Engineer: The target is PhoU, the regulatory protein of a phosphate transport system, from Sphingomonas; the chain shown may be one domain of it. Target sequence: MTDDPLLLRLGQELDYARRMLDAMGDDLCSDPAVVMRHETALQTVDIAGQMLGHIATVIRSSRREEAVELIGMGDLKARLTRRSLG
The starting binder is an antibody Fv, a heavy chain (H:) and a light chain (L:), each numbered sequentially from its first residue. Starting sequences: VH: QVQLQESGPGLVAPSQSLSITCTVSGFLLSTSTINWVRQPPGKGLEWLGMIDYENDESYNSALKSRLSISKDNSKSQVFLKMNSLHTDDTARYYCARMRHDSLDYWGQGTTVTVSS VL: DIVLTQSPASLSASVGETVTITCRASGNILNPIAWYQQKQGKSPQLLVYYADLLEDGVPSRFSGSGSGTQYSLKINSLQPDDFGSYYCQHYSDKIATFGGGTKLEIK
What does the site look like?

Analyst: It is mostly helical surface, with a loop around target Ile71 to Met73. Acidic residues, Asp26, Asp46 and Asp75, lie on the side facing the heavy chain. Basic ones, Arg18, Arg19 and Arg60, lie nearer the light chain, and Ala67 and Leu70 offer a greasy patch. In the starting model, H:Arg99 forms a salt bridge with target Asp46, and L:Asp56 forms one with target Arg19. Every structure here is a model, and every verdict on binding is a prediction computed from a modeled interface, not a measurement.

Engineer: The first edit is L:L30V, in CDR-L1. How does it fare?

Analyst: It is computed to be favorable, so it joins the parent sequence. L:Leu30 packs against target Arg63, Glu66 and Leu70; L:Val30 keeps Glu66 and Leu70 and trades Arg63 for Ala67. A likely reason is that a smaller nonpolar side chain still suits the nonpolar Ala67 and Leu70. Nearby, L:Asp52 gains contact with target Met1, and L:Leu53 with target Arg60.

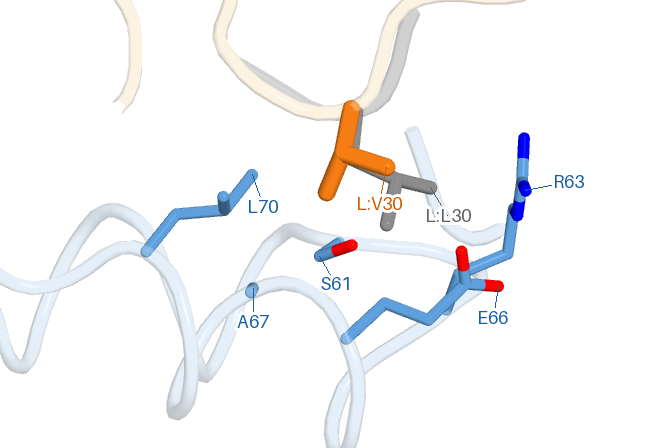
The L:L30V edit, with the old binder side chain in gray, the new one in orange, and target Ser61, Arg63, Glu66, Ala67 and Leu70 in blue. Each close-up shows one of several predicted models, with close polar atoms joined by dashes; the discussion ignores those that don't recur across predictions.

Engineer: Next is L:Y49W, a framework position beside CDR-L2.

Analyst: Predicted affinity decreases sharply, and the parent sequence stays as it is. L:Tyr49 hydrogen-bonds to target Asp15 and Arg18 and packs on Asp15. With Trp, the model no longer places the interface reliably, so its new contacts can't be read. The extra bulk of Trp may be what this spot cannot take.

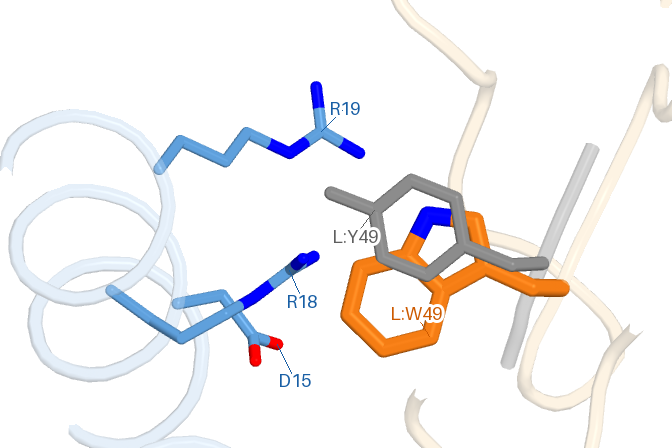
The L:Y49W edit near target Asp15, Arg18 and Arg19.

Engineer: What about H:S30A, in CDR-H1?

Analyst: Predicted affinity is essentially unchanged, and the edit is not carried forward. H:Ser30 hydrogen-bonds to target Gln43, whereas H:Ala30 has no polar group to do so and hardly meets that residue. The inference is that this hydrogen bond adds little to the prediction.

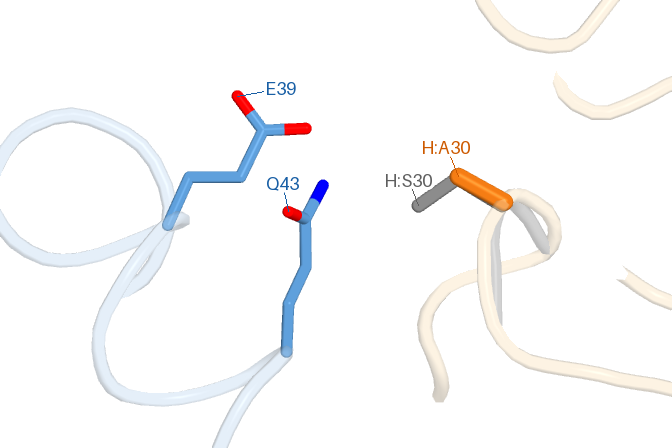
The H:S30A edit near target Glu39 and Gln43.

Engineer: Two edits come together now: H:R97K in CDR-H3 and L:D52R in CDR-L2.

Analyst: The pair is computed to be strongly unfavorable, and the parent sequence stands. Before the edits, H:Arg97 forms a salt bridge with target Asp26, while L:Asp52 forms one with target Arg60 and touches Met1. Afterward the modeled pose is too uncertain to read. H:R97K keeps the positive charge, but L:D52R sets one positive charge facing another, a plausible source of trouble. Still, the design doesn't separate the two edits.

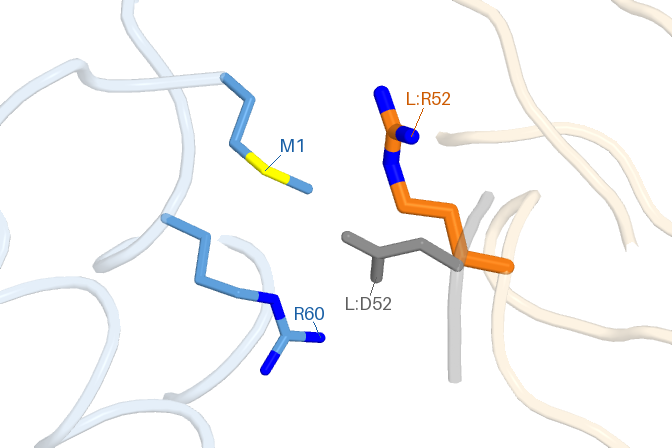
The L:D52R edit near target Met1 and Arg60.

Engineer: Then H:E54Q, in CDR-H2.

Analyst: Predicted affinity falls by a large margin, so the parent sequence keeps its Glu. That is surprising from the local contacts: H:Glu54 only grazes target Gly72, Met73 and Gly74, and H:Gln54 only grazes Gly74 and Asp75. H:Tyr53 even gains a hydrogen bond to target Asp75, and H:His100 one to Arg18. Against that, L:Tyr50 loses its hydrogen bonds to target Gly53 and Thr57, and L:Tyr49 its packing on Asp15. Those losses go along with the drop, but the contacts don't show why this edit would cause them.

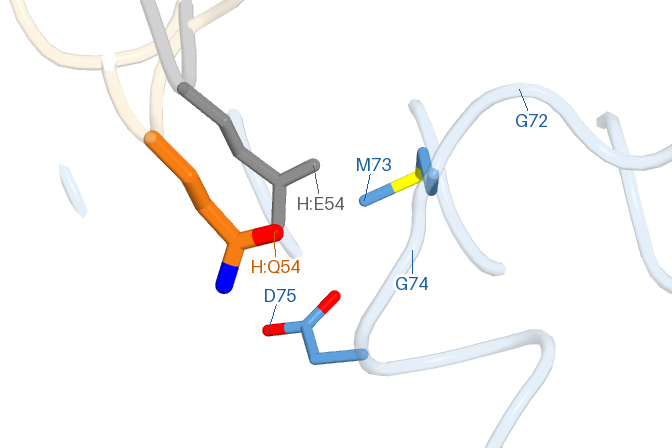
The H:E54Q edit near target Gly72, Met73, Gly74 and Asp75.

Engineer: And H:H100Q, in CDR-H3?

Analyst: This one is computed to be favorable and enters the parent sequence. H:His100 packs on target Arg18; H:Gln100 keeps that contact and adds Gly53. His can carry a positive charge and Gln cannot, so Gln may sit more easily beside Arg18. Elsewhere L:Val30 gains contact with target Arg63, while L:Leu53 loses Gln12.

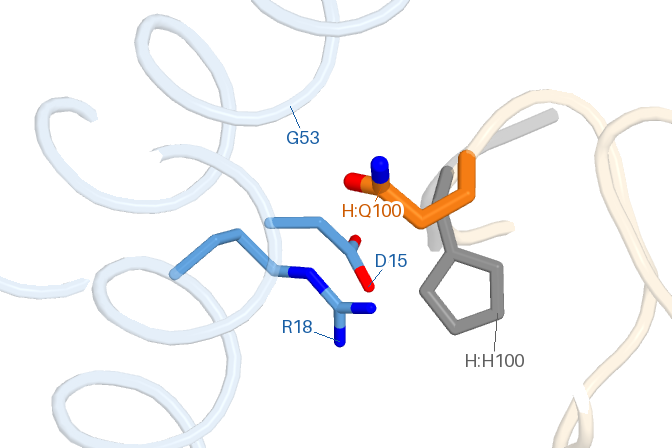
The H:H100Q edit near target Asp15, Arg18 and Gly53.

Engineer: Now H:L28W, in CDR-H1.

Analyst: There is no real change in predicted affinity, and Leu stays. H:Leu28 packs on target Cys29, Leu42 and Gln43. H:Trp28 keeps all three and adds Glu39, with a hydrogen bond as well. But H:Val2 and H:Arg97 lose their contacts with target Asp26, and H:Thr31 its packing on Asp46. The larger side chain's gains are probably offset by those losses.

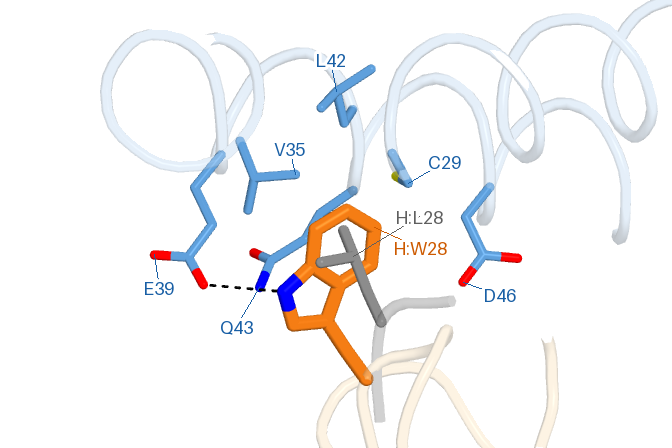
The H:L28W edit near target Cys29, Val35, Glu39, Leu42, Gln43 and Asp46.

Engineer: Another pair: L:P32Y in CDR-L1 and L:D52S in CDR-L2.

Analyst: Together they are computed to be favorable, and both are carried forward. L:Pro32 only grazes target Thr57, while L:Tyr32 packs on Ala67 and Leu70 and hydrogen-bonds to the backbone of Ala67. L:Ser52 gives up the salt bridge with target Arg60 and hardly meets Met1. H:Tyr53 and H:Glu54 gain contact with target Asp75, though H:Arg97 loses its salt bridge with Asp26. Tyr, both aromatic and polar, looks the likelier source of the gain, but the pair alone can't prove it.

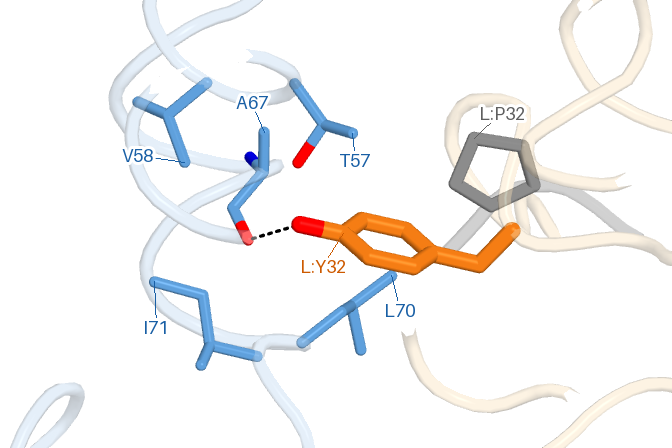
The L:P32Y edit, with the old binder laid onto the new pose, near target Thr57, Val58, Ala67, Leu70 and Ile71.

Engineer: Next, H:S32A in CDR-H1 with H:Q100F in CDR-H3.

Analyst: Predicted affinity decreases, and neither edit is kept. H:Ser32 makes only slight contact with target Asp46, and H:Ala32 none that holds. In the parent sequence H:Gln100 now hydrogen-bonds to the backbone of target His54 and packs on Gly53. H:Phe100 packs more widely, on Arg18, Gln50, Gly53 and His54, but has no polar group to replace that hydrogen bond. This may explain the drop, though the two edits are not separated.

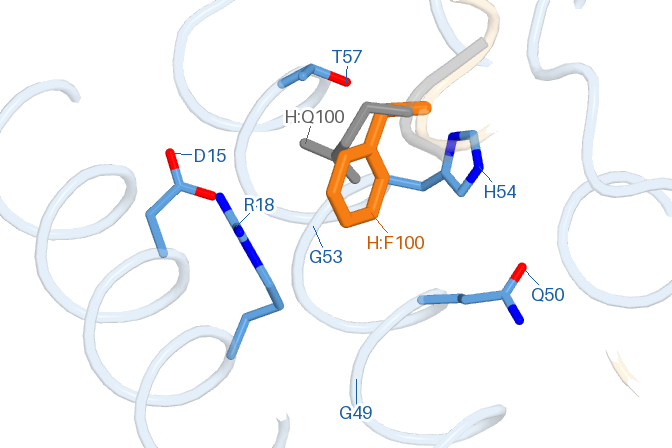
The H:Q100F edit near target Asp15, Arg18, Gly49, Gln50, Gly53, His54 and Thr57.

Engineer: How about L:S52H, in CDR-L2?

Analyst: The outcome is level with the parent sequence, which keeps Ser. L:His52 packs on target Met1, which L:Ser52 hardly reaches, but L:Tyr50 and L:Leu53 both lose their own contact with Met1. One contact seems simply to replace the others.

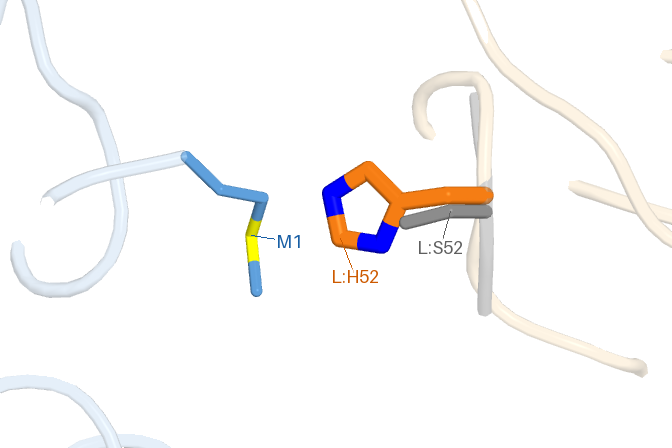
The L:S52H edit near target Met1.

Engineer: Then L:Y32W in CDR-L1 together with L:Y91N in CDR-L3.

Analyst: The pair is computed to be unfavorable and is dropped. L:Trp32 keeps the hydrogen bond to the backbone of target Ala67 and packs on Thr57, Leu70 and Ile71, but no longer on Ala67. L:Tyr91 packs on target Gly72, and the smaller, nonaromatic L:Asn91 makes only slight contact there. L:Asn28 also loses its hydrogen bond to target Glu66, and L:Tyr49 its bond to Arg18. Either edit could be responsible.

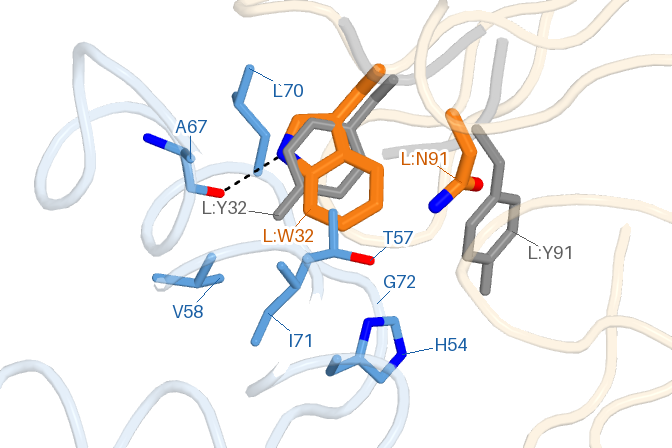
The L:Y32W and L:Y91N edits near target His54, Thr57, Val58, Ala67, Leu70, Ile71 and Gly72.

Engineer: Next comes H:D101Y, in CDR-H3.

Analyst: Predicted affinity decreases by a wide margin, and Asp stays. Locally the contacts look richer: H:Asp101 hydrogen-bonds to the backbone of target Gly72, and H:Tyr101 keeps that bond while adding a hydrogen bond to His54 and packing on His54 and Ile71. Yet H:Tyr53 and H:Glu54 lose their contacts with target Asp75. The bulkier Tyr may disturb that neighboring region, but the contacts don't fully account for so large a drop.

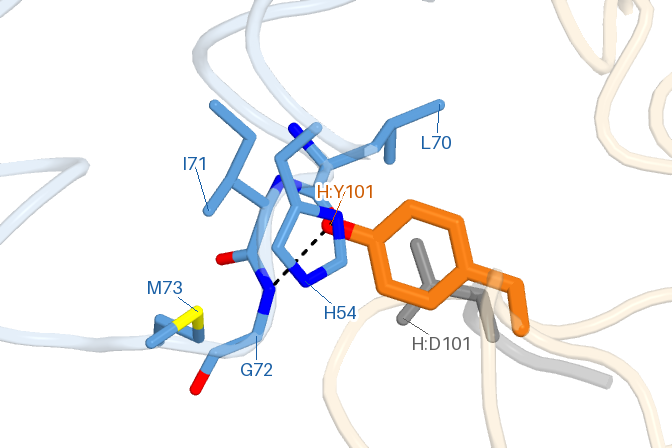
The H:D101Y edit near target His54, Leu70, Ile71, Gly72 and Met73.

Engineer: What does H:Q100H do, putting the original CDR-H3 residue back?

Analyst: It is computed to be unfavorable, so Gln remains. H:His100 packs on target Arg18 and Gly53 and hydrogen-bonds to Arg18, but the hydrogen bond to the backbone of His54 is gone. As before, a side chain that can turn positive may be a poorer neighbor for Arg18 than neutral Gln.

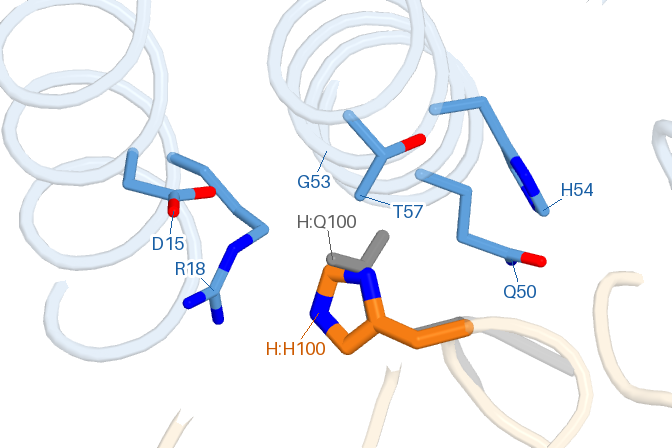
The H:Q100H edit near target Asp15, Arg18, Gln50, Gly53, His54 and Thr57.

Engineer: And H:E54R, in CDR-H2?

Analyst: Predicted affinity holds steady, and the parent sequence is unchanged. H:Glu54 packs on target Asp75 despite their like charges; H:Arg54 packs there too and forms a salt bridge. H:Tyr53 shifts from the side chain of Asp75 to the backbones of Gly74 and Asp75. The better charge match seems to add little here, and nothing in the contacts says why.

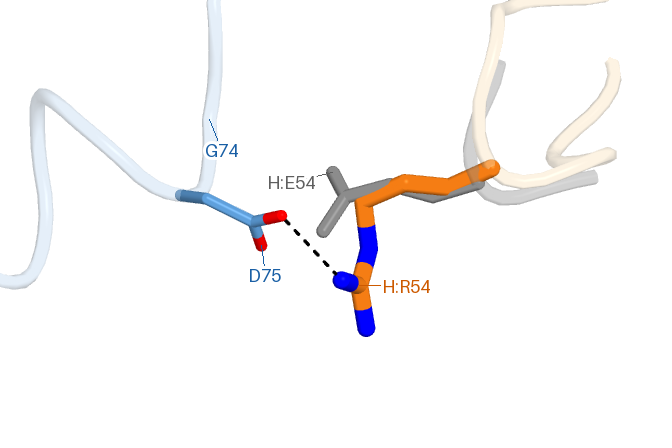
The H:E54R edit near target Gly74 and Asp75.

Engineer: Now L:Y32L, in CDR-L1, on its own.

Analyst: Predicted affinity decreases, and Tyr is retained. L:Leu32 still packs on target Leu70 but loses both the packing and the hydrogen bond at Ala67. L:Asn28 also loses its bond to target Glu66, and L:Leu53 its contact with Arg60. Leu is greasy but cannot hydrogen-bond, so the patch probably favors a side chain that does both.

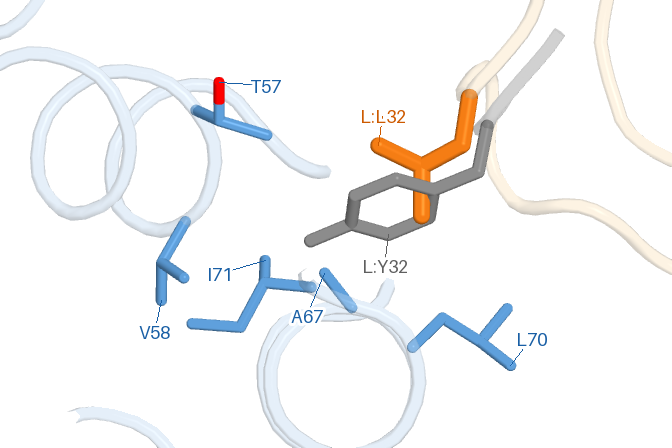
The L:Y32L edit near target Thr57, Val58, Ala67, Leu70 and Ile71.

Engineer: Next is L:Y49F, back at the framework position.

Analyst: Predicted affinity barely moves, and the edit is not adopted. L:Tyr49 hydrogen-bonds to target Arg18; L:Phe49 cannot, and makes no lasting contact with the target. That bond therefore seems to count for little. Phe is close to Tyr in size, which fits the idea that Trp fails here because of its bulk.

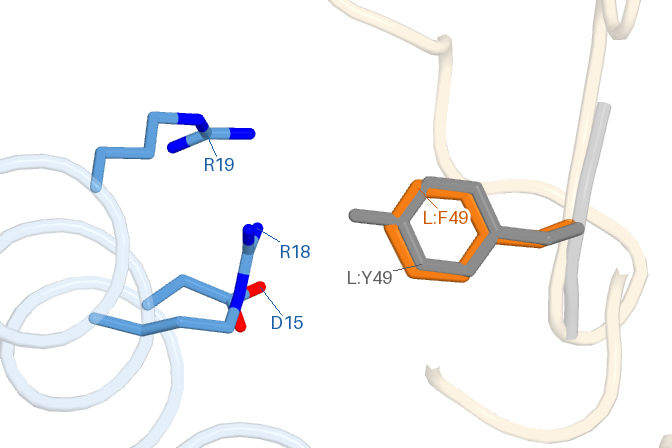
The L:Y49F edit near target Asp15, Arg18 and Arg19.

Engineer: Then H:S32N, in CDR-H1.

Analyst: It comes out even with the parent sequence, where Ser stays. H:Asn32 hydrogen-bonds to target Asp46, which H:Ser32 only grazes, and H:Arg99 gains a salt bridge with target Asp22. Why these additions bring no predicted gain isn't clear from the contacts.

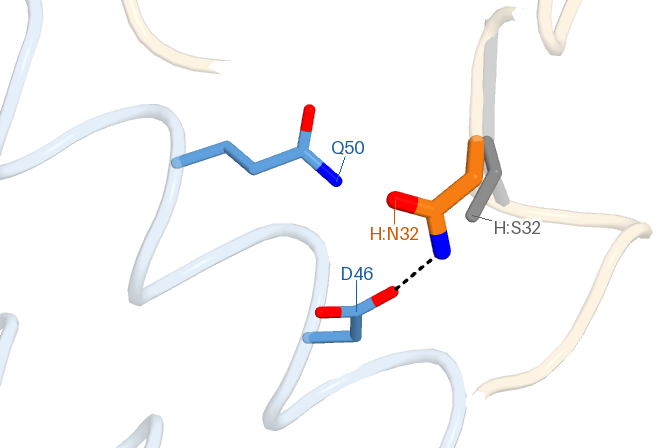
The H:S32N edit near target Asp46 and Gln50.

Engineer: And L:S92A, in CDR-L3?

Analyst: Predicted affinity stays about where it was, and Ser is kept. L:Ser92 packs on target Leu70, while the smaller L:Ala92 hardly touches it, and L:Asn28 loses its hydrogen bond to target Glu66. Neither contact appears to carry much weight.

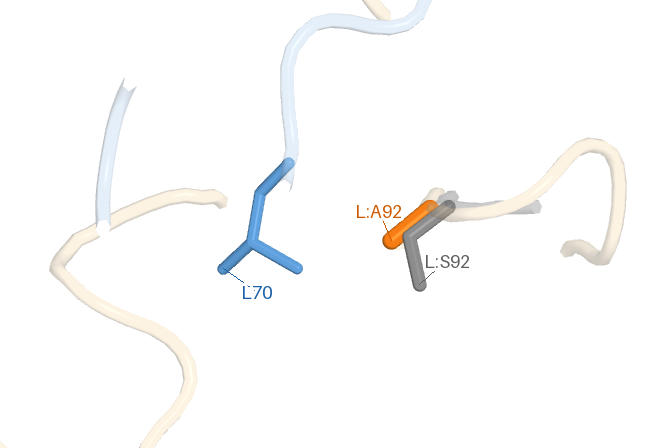
The L:S92A edit near target Leu70.

Engineer: That completes the set. Which design is the overall best?

Analyst: It is the parent sequence as it now stands, carrying L:L30V, H:H100Q and L:P32Y/D52S. Its predicted affinity is far higher than the starting design's, and its interface is modeled with confidence. Final sequences: VH: QVQLQESGPGLVAPSQSLSITCTVSGFLLSTSTINWVRQPPGKGLEWLGMIDYENDESYNSALKSRLSISKDNSKSQVFLKMNSLHTDDTARYYCARMRQDSLDYWGQGTTVTVSS VL: DIVLTQSPASLSASVGETVTITCRASGNIVNYIAWYQQKQGKSPQLLVYYASLLEDGVPSRFSGSGSGTQYSLKINSLQPDDFGSYYCQHYSDKIATFGGGTKLEIK

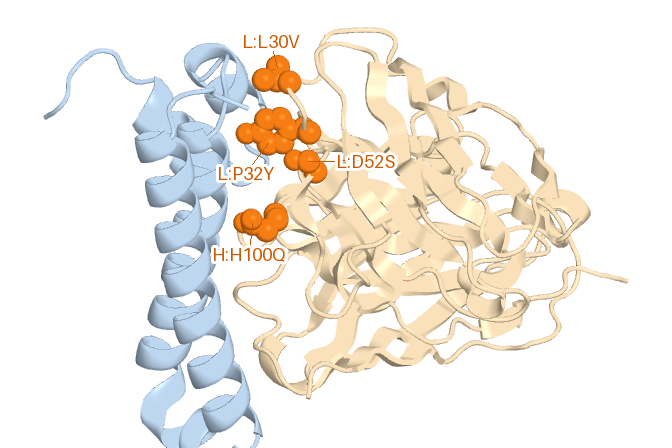
The whole final complex, with the target in pale blue, the binder in pale orange, and the side chains that differ from the start as orange spheres.

Engineer: So what does this target want from a binder?

Analyst: The predictions favor a light chain that covers target Ala67 and Leu70 with a small nonpolar side chain at L:30 and Tyr at L:32. Leu at L:32 is predicted to be worse; Trp was tried only alongside L:Y91N, so its own effect is open. At H:100 they favor neutral, polar Gln over His, and probably over Phe, which came with another edit.

Opposite charges frame the site: H:Arg99 with target Asp46, L:Asp56 with Arg19, and L:Asp93 with Lys77. No edit tests these, so keeping them is a sensible default. At H:101, keep Asp and avoid Tyr. At L:49, Tyr or Phe will do, but not Trp. At H:54, Glu and Arg score alike while Gln did badly in an earlier parent sequence, so charge matching alone is a poor guide. At L:52, Ser and His are equivalent, and Arg is a risk near target Arg60, though it was tested only with H:R97K. H:28, H:30, H:32 and L:92 tolerate the single changes tried. The broader lesson is that an added contact often brings no predicted gain, especially when neighboring contacts are lost.